# Designing a nanobody against a mixed-charge face of an acyl-CoA transferase

The chemical problem at this site was that charges of both signs crowded around a few nonpolar side chains. The target, an acyl-CoA transferase from a Gammaproteobacteria bacterium, offered carboxylates and basic groups alongside leucines and prolines, so a binder had to accommodate all of them at once. All structures here were modelled, and every gain, loss or tie in binding was calculated rather than measured.

Target sequence: MKNMFSTSCCTTPEEIRALLERAEDAVPQPRREREKPSVALVLHGPEIDIFAIGNYAKYKDIVDLAAKLDAYGIIDVKMCLSTMRRRGLDDDDVPPFVELVPYGPDEIERLKREGYIYL

Starting nanobody: QVQLVESGGGLVQAGDSLRLSCAASGRTFSRHYMGWFRQALGKEREFVAVISGDGGSTYYTDSVKGRFTISRDNAKNTVYLQMNSLKPEDTAVYYCARKRPYRRNGVYGPEEYFYWGQGTQVTVSS

In silico complex, binder last:
């Protein structure tokens, strides 16, 4: 089952942490790499600053957990380039595991067509 | 604030050579893949060539292999496309494009690239 979570203007760092923890708990057992990531996290609000490299000291626990889950193939972290531009972030200002997408709402519609369900 | 500006296009005869340039702005040019795409009248934009950030890996579409050479000068934040033995079917608008590396994505599709130049016209007459 493929799931997605989309952020909003009011999504908090604690909500992101809780989502990541639920995604970690929901994977029953790592298998040999046969499956695609089961959760897509689409960041397109002000919370993208959590993943800005300049803010790492403040959000280390969230960013490290996201990096771990990405490395295990549990989650895809996707960030809206349009939001980054509005907030003055360049593609070098975010960690390399984060996938940049042109426009978050369009990515959400693409994921729906691929059968992703909102969490 | 990434900007890509192509130059070097023009009208030439079959068999001639042209060198396209793409000047890039922004930080960390040397960490990004740079690609050339082209779009002929009435056709979809297609992959031509790509070069890795350090220049160590290059890939070409089959129809230009052996005739076109992609290169980069990271000190000048510039990528080049040397086009030799030009043919009328090479006529197109040529676009420079940039992406950061991402382990799960390829490099051949235009959907993989977020930053694009405005294009430079290459016209090859017979």
């Amino acid at each position: 089952m493929k799931n997605m979570f989309s952020t909003s203007c009011c999504t908090t760092p604690e909500e992101i942490r809780a989502l990541l923890e639920r995604a970690e708990d929901a994977v029953p057992q790592p298998r040999r790499e046969r499956e695609k990531p089961s959760v897509a996290l689409v960041l397109h609000g002000p919370e993208i600053d959590i993943f800005a490299i300049g803010n790492y000291a403040k959000y280390k626990d969230i960013v490290d957990l996201a990096a771990k889950l990405d490395a295990y193939g549990i989650i895809d972290v996707k960030m809206c380039l349009s939001t980054m531009r509005r907030r003055g972030l360049d593609d070098d200002d975010v960690p390399p595991f984060v996938e940049l997408v042109p426009y978050g709402p369009d990515e959400i519609e693409r994921l729906k067509r691929e059968g992703y369900i909102y969490l | 604030q990434v900007q890509l500006v192509e130059s070097g296009g023009g009208l030439v005869q079959a068999g001639d050579s042209l060198r396209l340039s793409c000047a890039a702005s922004g930080r960390t040019f040397s960490r990004h893949y740079m690609g050339w795409f082209r779009q002929a009248l009435g056709k979809e934009r297609e992959f031509v060539a790509v070069i890795s950030g350090d220049g160590g890996s290059t890939y070409y579409t089959d129809s230009v292999k052996g005739r076109f050479t992609i290169s980069r000068d990271n000190a000048k934040n510039t990528v080049y496309l040397q086009m030799n033995s030009l043919k009328p079917e090479d006529t197109a608008v040529y676009y420079c494009a940039r992406k950061r590396p991402y382990r799960r994505n390829g490099v051949y599709g235009p959907e993989e690239y977020f930053y694009w130049g405005q294009g430079t016209q290459v016209t090859v007459s017979s």

Numbering runs sequentially along each chain, with no antibody scheme. In the starting model, the binder's CDR1 lay against target D92, while CDR3 made salt bridges to D70, D76 and D91 and covered L81, L100 and P102. A script chose the mutations, and each trial was compared with the parent sequence, meaning the best design up to that point.

## CDR1 and the middle of CDR3

Trial 1 combined R31->Y in CDR1 with R103->A in CDR3, and the binder ended up with worse predicted binding. R31 had held no steady contact, whereas R103 had formed a salt bridge with target D70. The variant could not be placed reliably. Losing that charge pair was a plausible cause, though the tyrosine may have contributed.

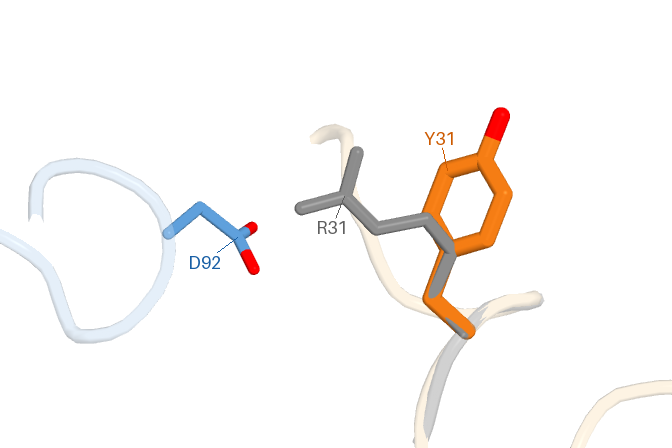
R31->Y near target D92, with the variant laid onto the earlier pose; in the close-ups, old side chains are gray, new ones orange and target residues blue. Here and below, any dashes link polar atoms that lie close in one sampled model; some don't hold up in repeat predictions, and the text doesn't count them.

In trial 2, Y102->H in CDR3 was predicted to benefit binding. The tyrosine had rested against target E99. Histidine kept that contact, added one with F97 and hydrogen-bonded to the F97 backbone, while binder R104 gained contacts with D76, E99 and the V77 backbone. The smaller polar ring probably let the loop settle closer. H102 was carried forward.

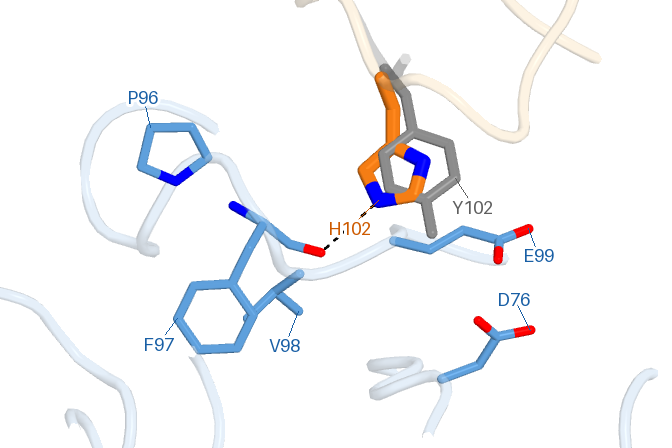
Y102->H with target D76, P96, F97, V98 and E99.

Trial 3 made R27->Y in CDR1 and gave a far weaker predicted hit than the parent sequence. The arginine had paired with target D93, and with tyrosine no dependable binding arrangement emerged. Since this was the only mutation, the likely lesson was that a neutral aromatic ring could not replace a positive charge beside this run of aspartates.

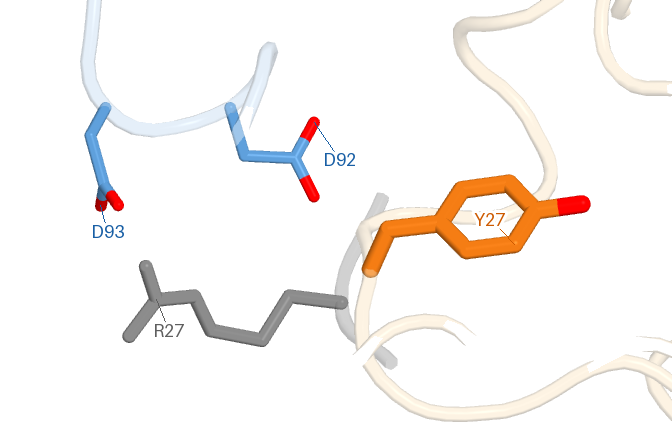
R27->Y near target D92 and D93, with the variant laid onto the earlier pose.

As for trial 4, with R31->H in CDR1 and P101->S in CDR3, modelled binding improved. Neither original residue had a steady partner, but H31 lay against target P96 and S101 grazed E99. The binder also shifted: its framework V2 moved from D90 to D91, and R27 took over D92 from T28 through a salt bridge and a backbone hydrogen bond. A ring against proline and a more flexible loop could each have helped, so neither earned sole credit. Both mutations were kept.

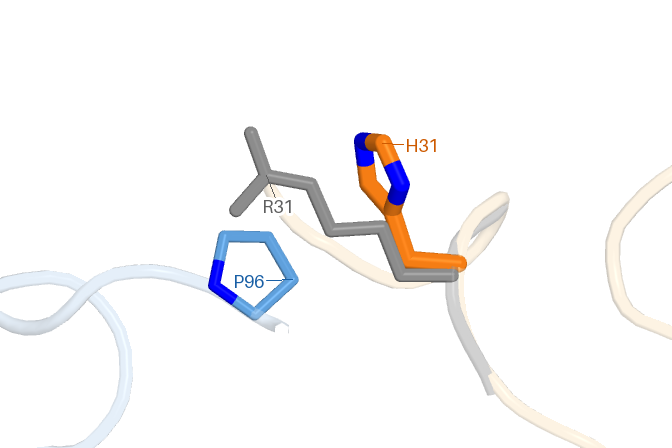
R31->H beside target P96, with the old binder laid onto the new pose.

## CDR3 across the leucine patch and the acidic groups

Trial 5 brought three CDR3 mutations, G106->E, E112->N and F114->L, which together were strongly beneficial in the prediction. Glycine had made no lasting contact, while E106 formed a salt bridge with target K36. F114 had covered L81 and P102, and leucine reached L100 as well, perhaps because its branched shape fitted the patch better. Position 112 stayed out of steady contact, although removing an acid may have suited this carboxylate-rich face. Their shares could not be separated, and all three entered the parent sequence.

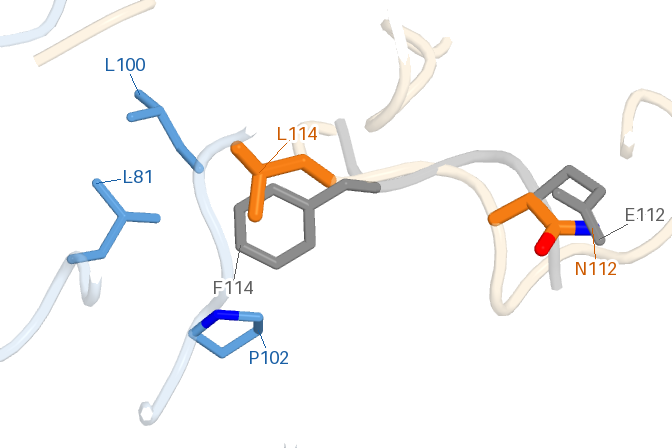
F114->L and E112->N with target L81, L100 and P102.

Trial 6, with R100->S, S101->T and E106->D in CDR3, produced a much weaker computed hit. In the parent sequence, R100 by now lay along target E99 and formed salt bridges with E99 and E107, despite the nearby positive charges of K78 and R110. S101 brushed E99, and E106 paired with K36. The variant had no trustworthy placement. Serine lacked arginine's charge and aspartate had less reach than glutamate, so more than one interaction may have suffered.

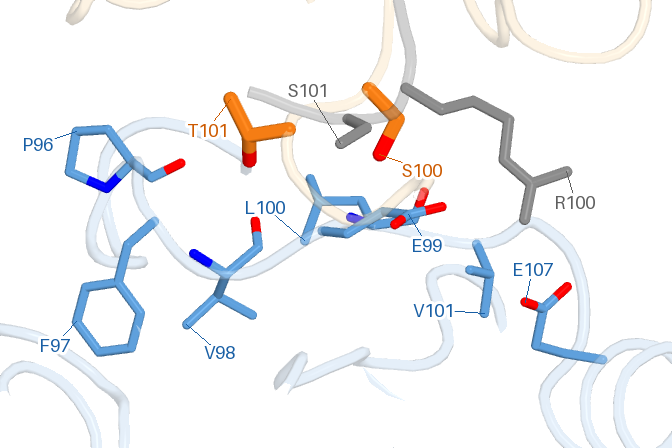
R100->S and S101->T near target P96 through V101 and E107, with the variant laid onto the earlier pose.

With R100->P alone in trial 7, the binder's predicted binding became far worse. The salt bridges to target E99 and E107 disappeared, and proline sat against D91 and L100 in a different binding arrangement. This isolated position 100 as important, although proline both removed the charge and constrained the backbone, and either could have mattered.

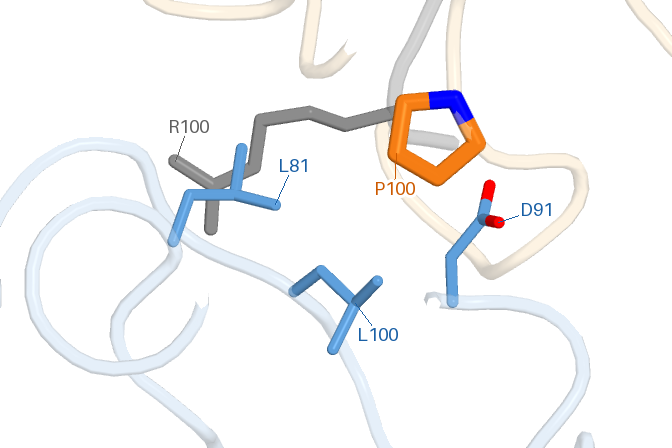
R100->P with target L81, D91 and L100, and the old binder laid onto the new pose.

Trial 8 joined H31->T in CDR1 to R100->M and H102->N in CDR3, a set computed to be highly detrimental. In the parent sequence, H31 touched target P96, and H102 leaned on F97 while now hydrogen-bonding to D70. No convincing complex was found for the variant. Methionine offered much of arginine's length without its charge, but both histidine rings had gone too, leaving the cause unresolved.

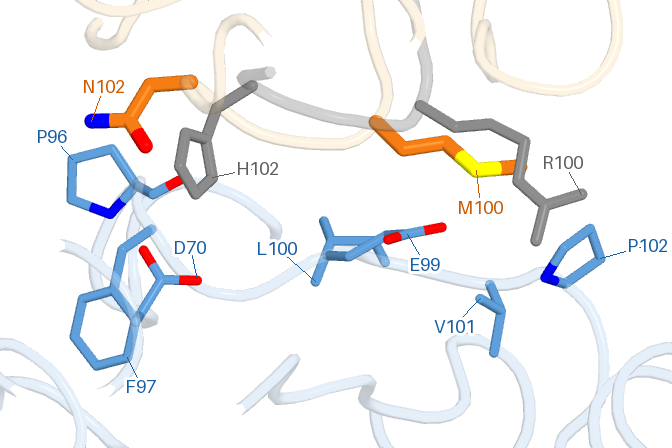
R100->M and H102->N with target D70, P96, F97 and E99 through P102.

Trial 9 combined H31->R in CDR1 with R100->S and G109->L in CDR3, and the predicted hit was far weaker. Arginine at 31 kept the contact with target P96, and position 109 had no steady partner before or after. S100 still touched E99, as did S101, but the salt bridges to E99 and E107 were gone. That was the clearest loss, suggesting that contact without charge was insufficient here.

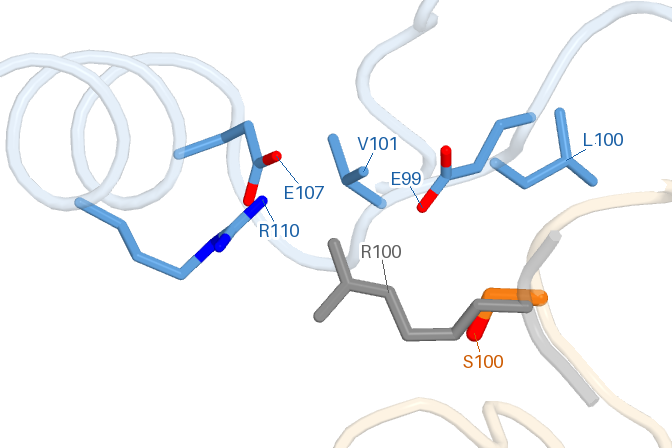
R100->S with target E99, L100, V101, E107 and R110.

As for trial 10, with R100->Y, R103->L and Y115->N in CDR3, the binder was expected to bind much worse. Besides R100's charge pairs, the mutations put an extensive network at stake. R103 had lain against target P37, hydrogen-bonded to the D70 and I75 backbones, and formed salt bridges with D70 and D76. Y115 had contacted and hydrogen-bonded to D91. The variant's position was uncertain, but leucine's chemistry could supply none of R103's polar interactions.

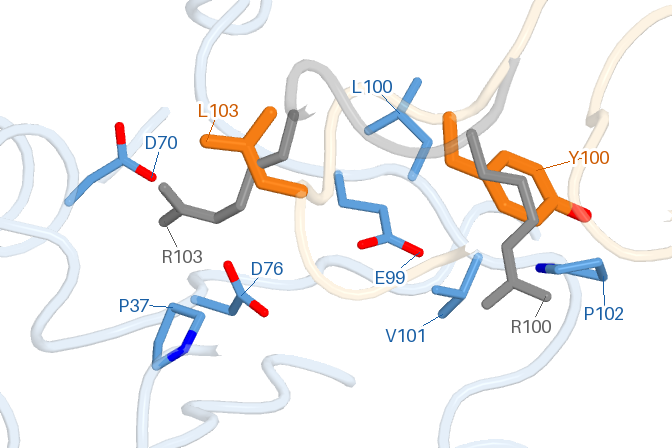
R100->Y and R103->L near target P37, D70, D76 and E99 through P102, with the variant laid onto the earlier pose.

## The CDR3 tip and the target's basic loop

In trial 11, N105->Q in CDR3 was neutral for predicted binding. Asparagine had only skimmed target K36. The longer glutamine reached the E33 backbone with a hydrogen bond, and binder E106 gained nonpolar contact with K36. A bond at an exposed edge may gain little over bonding to water. The parent sequence kept N105.

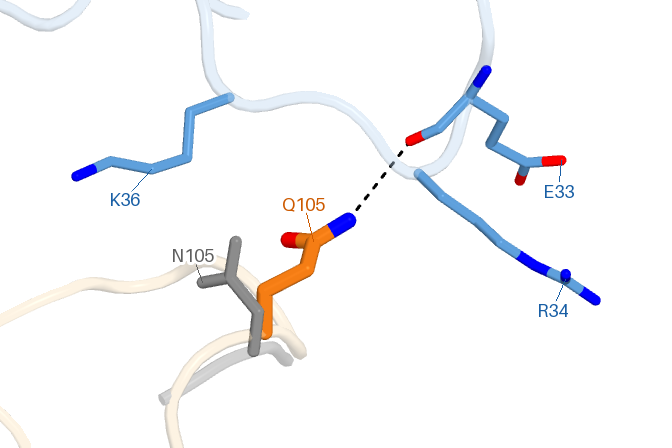
N105->Q with target E33, R34 and K36.

Trial 12 paired R100->N with R103->K in CDR3 and yielded a far weaker modelled hit, with no reliable placement. Asparagine could not form salt bridges with target E99 and E107. Lysine retained a charge for D70 and D76 but lacked the broad guanidinium group that lets arginine bond in several directions. Because R100 changed too, this did not establish whether lysine alone would be tolerated.

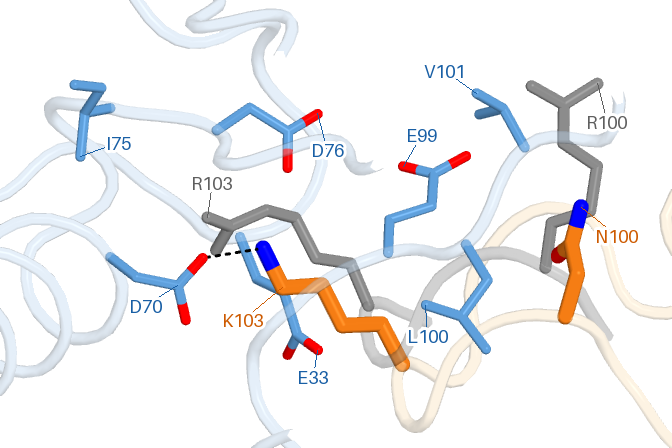
R103->K and R100->N with target E33, D70, I75, D76 and E99 through V101.

After R103->P and R104->L in CDR3, in trial 13, computed binding fell sharply. R103 had held the network around target D70 and D76, while R104 lay against the like-charged R34. Leucine might have relieved that repulsion, but proline removed the network's donor groups and probably distorted the loop. The variant could not be positioned with confidence.

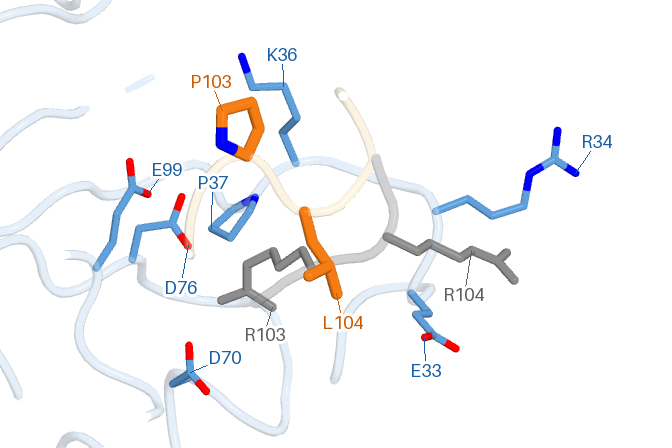
R103->P and R104->L near target E33, R34, K36, P37, D70, D76 and E99, with the variant laid onto the earlier pose.

## Ring side chains beside the aspartates

Trial 14 made H102->I in CDR3, which was predicted to be detrimental. Isoleucine kept the contact with target F97 and added P96, but lost the hydrogen bond to D70, and binder R103 came away from P37. Together with the earlier tyrosine, this suggested a preference for a compact ring that could also hydrogen-bond.

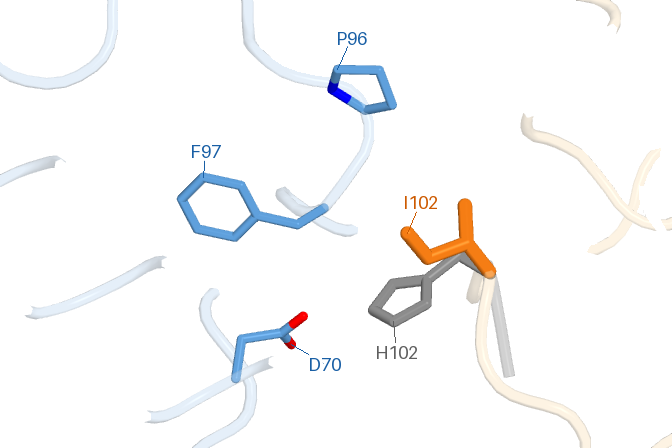
H102->I with target D70, P96 and F97.

Trial 15, Y115->F at the end of CDR3, gave a predicted hit comparable to the parent sequence. Without the hydroxyl, the ring gave up its hydrogen bond and contact with target D91 and rested against L81 and L100 instead. The nonpolar gain apparently offset the polar loss, and Y115 stayed.

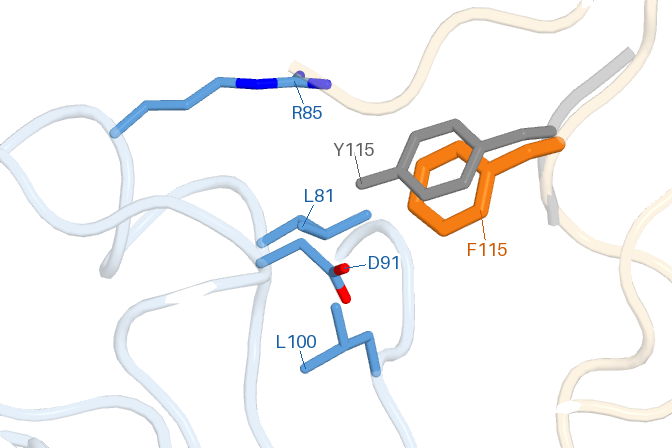
Y115->F with target L81, R85, D91 and L100.

## What the target wanted from a binder

The best design came from trial 5 and carried R31->H, P101->S, Y102->H, G106->E, E112->N and F114->L. It was predicted to bind far better than the starting nanobody, with a confidently modelled interface.

Final sequence: QVQLVESGGGLVQAGDSLRLSCAASGRTFSHHYMGWFRQALGKEREFVAVISGDGGSTYYTDSVKGRFTISRDNAKNTVYLQMNSLKPEDTAVYYCARKRSHRRNEVYGPENYLYWGQGTQVTVSS

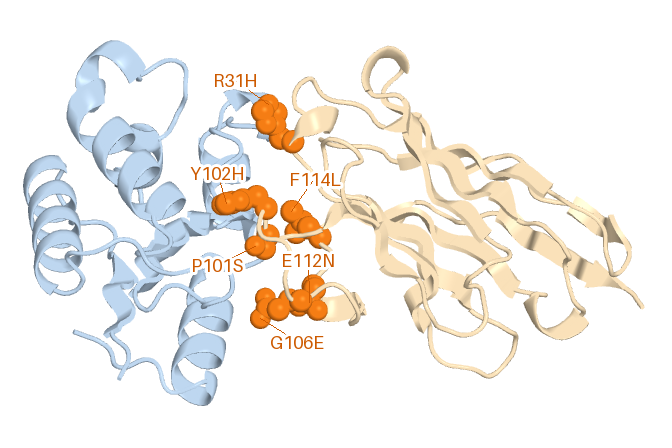
The final complex, with the target pale blue, the binder pale orange and side chains that differ from the start shown as orange spheres.

The predictions favored long, positive binder side chains at the target's acids: R100 at E99 and E107, R103 at D70 and D76, and R27 beside D92 and D93. R98 paired with D91 but was never varied. Single mutations supported the importance of R27 and R100, whereas R103 was only ever changed along with other residues.

Around those anchors, the models preferred histidine at binder position 102, between target D70 and F97. H31 against P96, E106 opposite K36 and L114 on the L81, L100 and P102 patch all belonged to favorable combinations. Position 105 accepted either amide, and 115 accepted tyrosine or phenylalanine.

The changes to avoid, according to these predictions, were replacing R27, R100 or R103 with uncharged residues and trading the polar ring at 102 for a purely nonpolar side chain.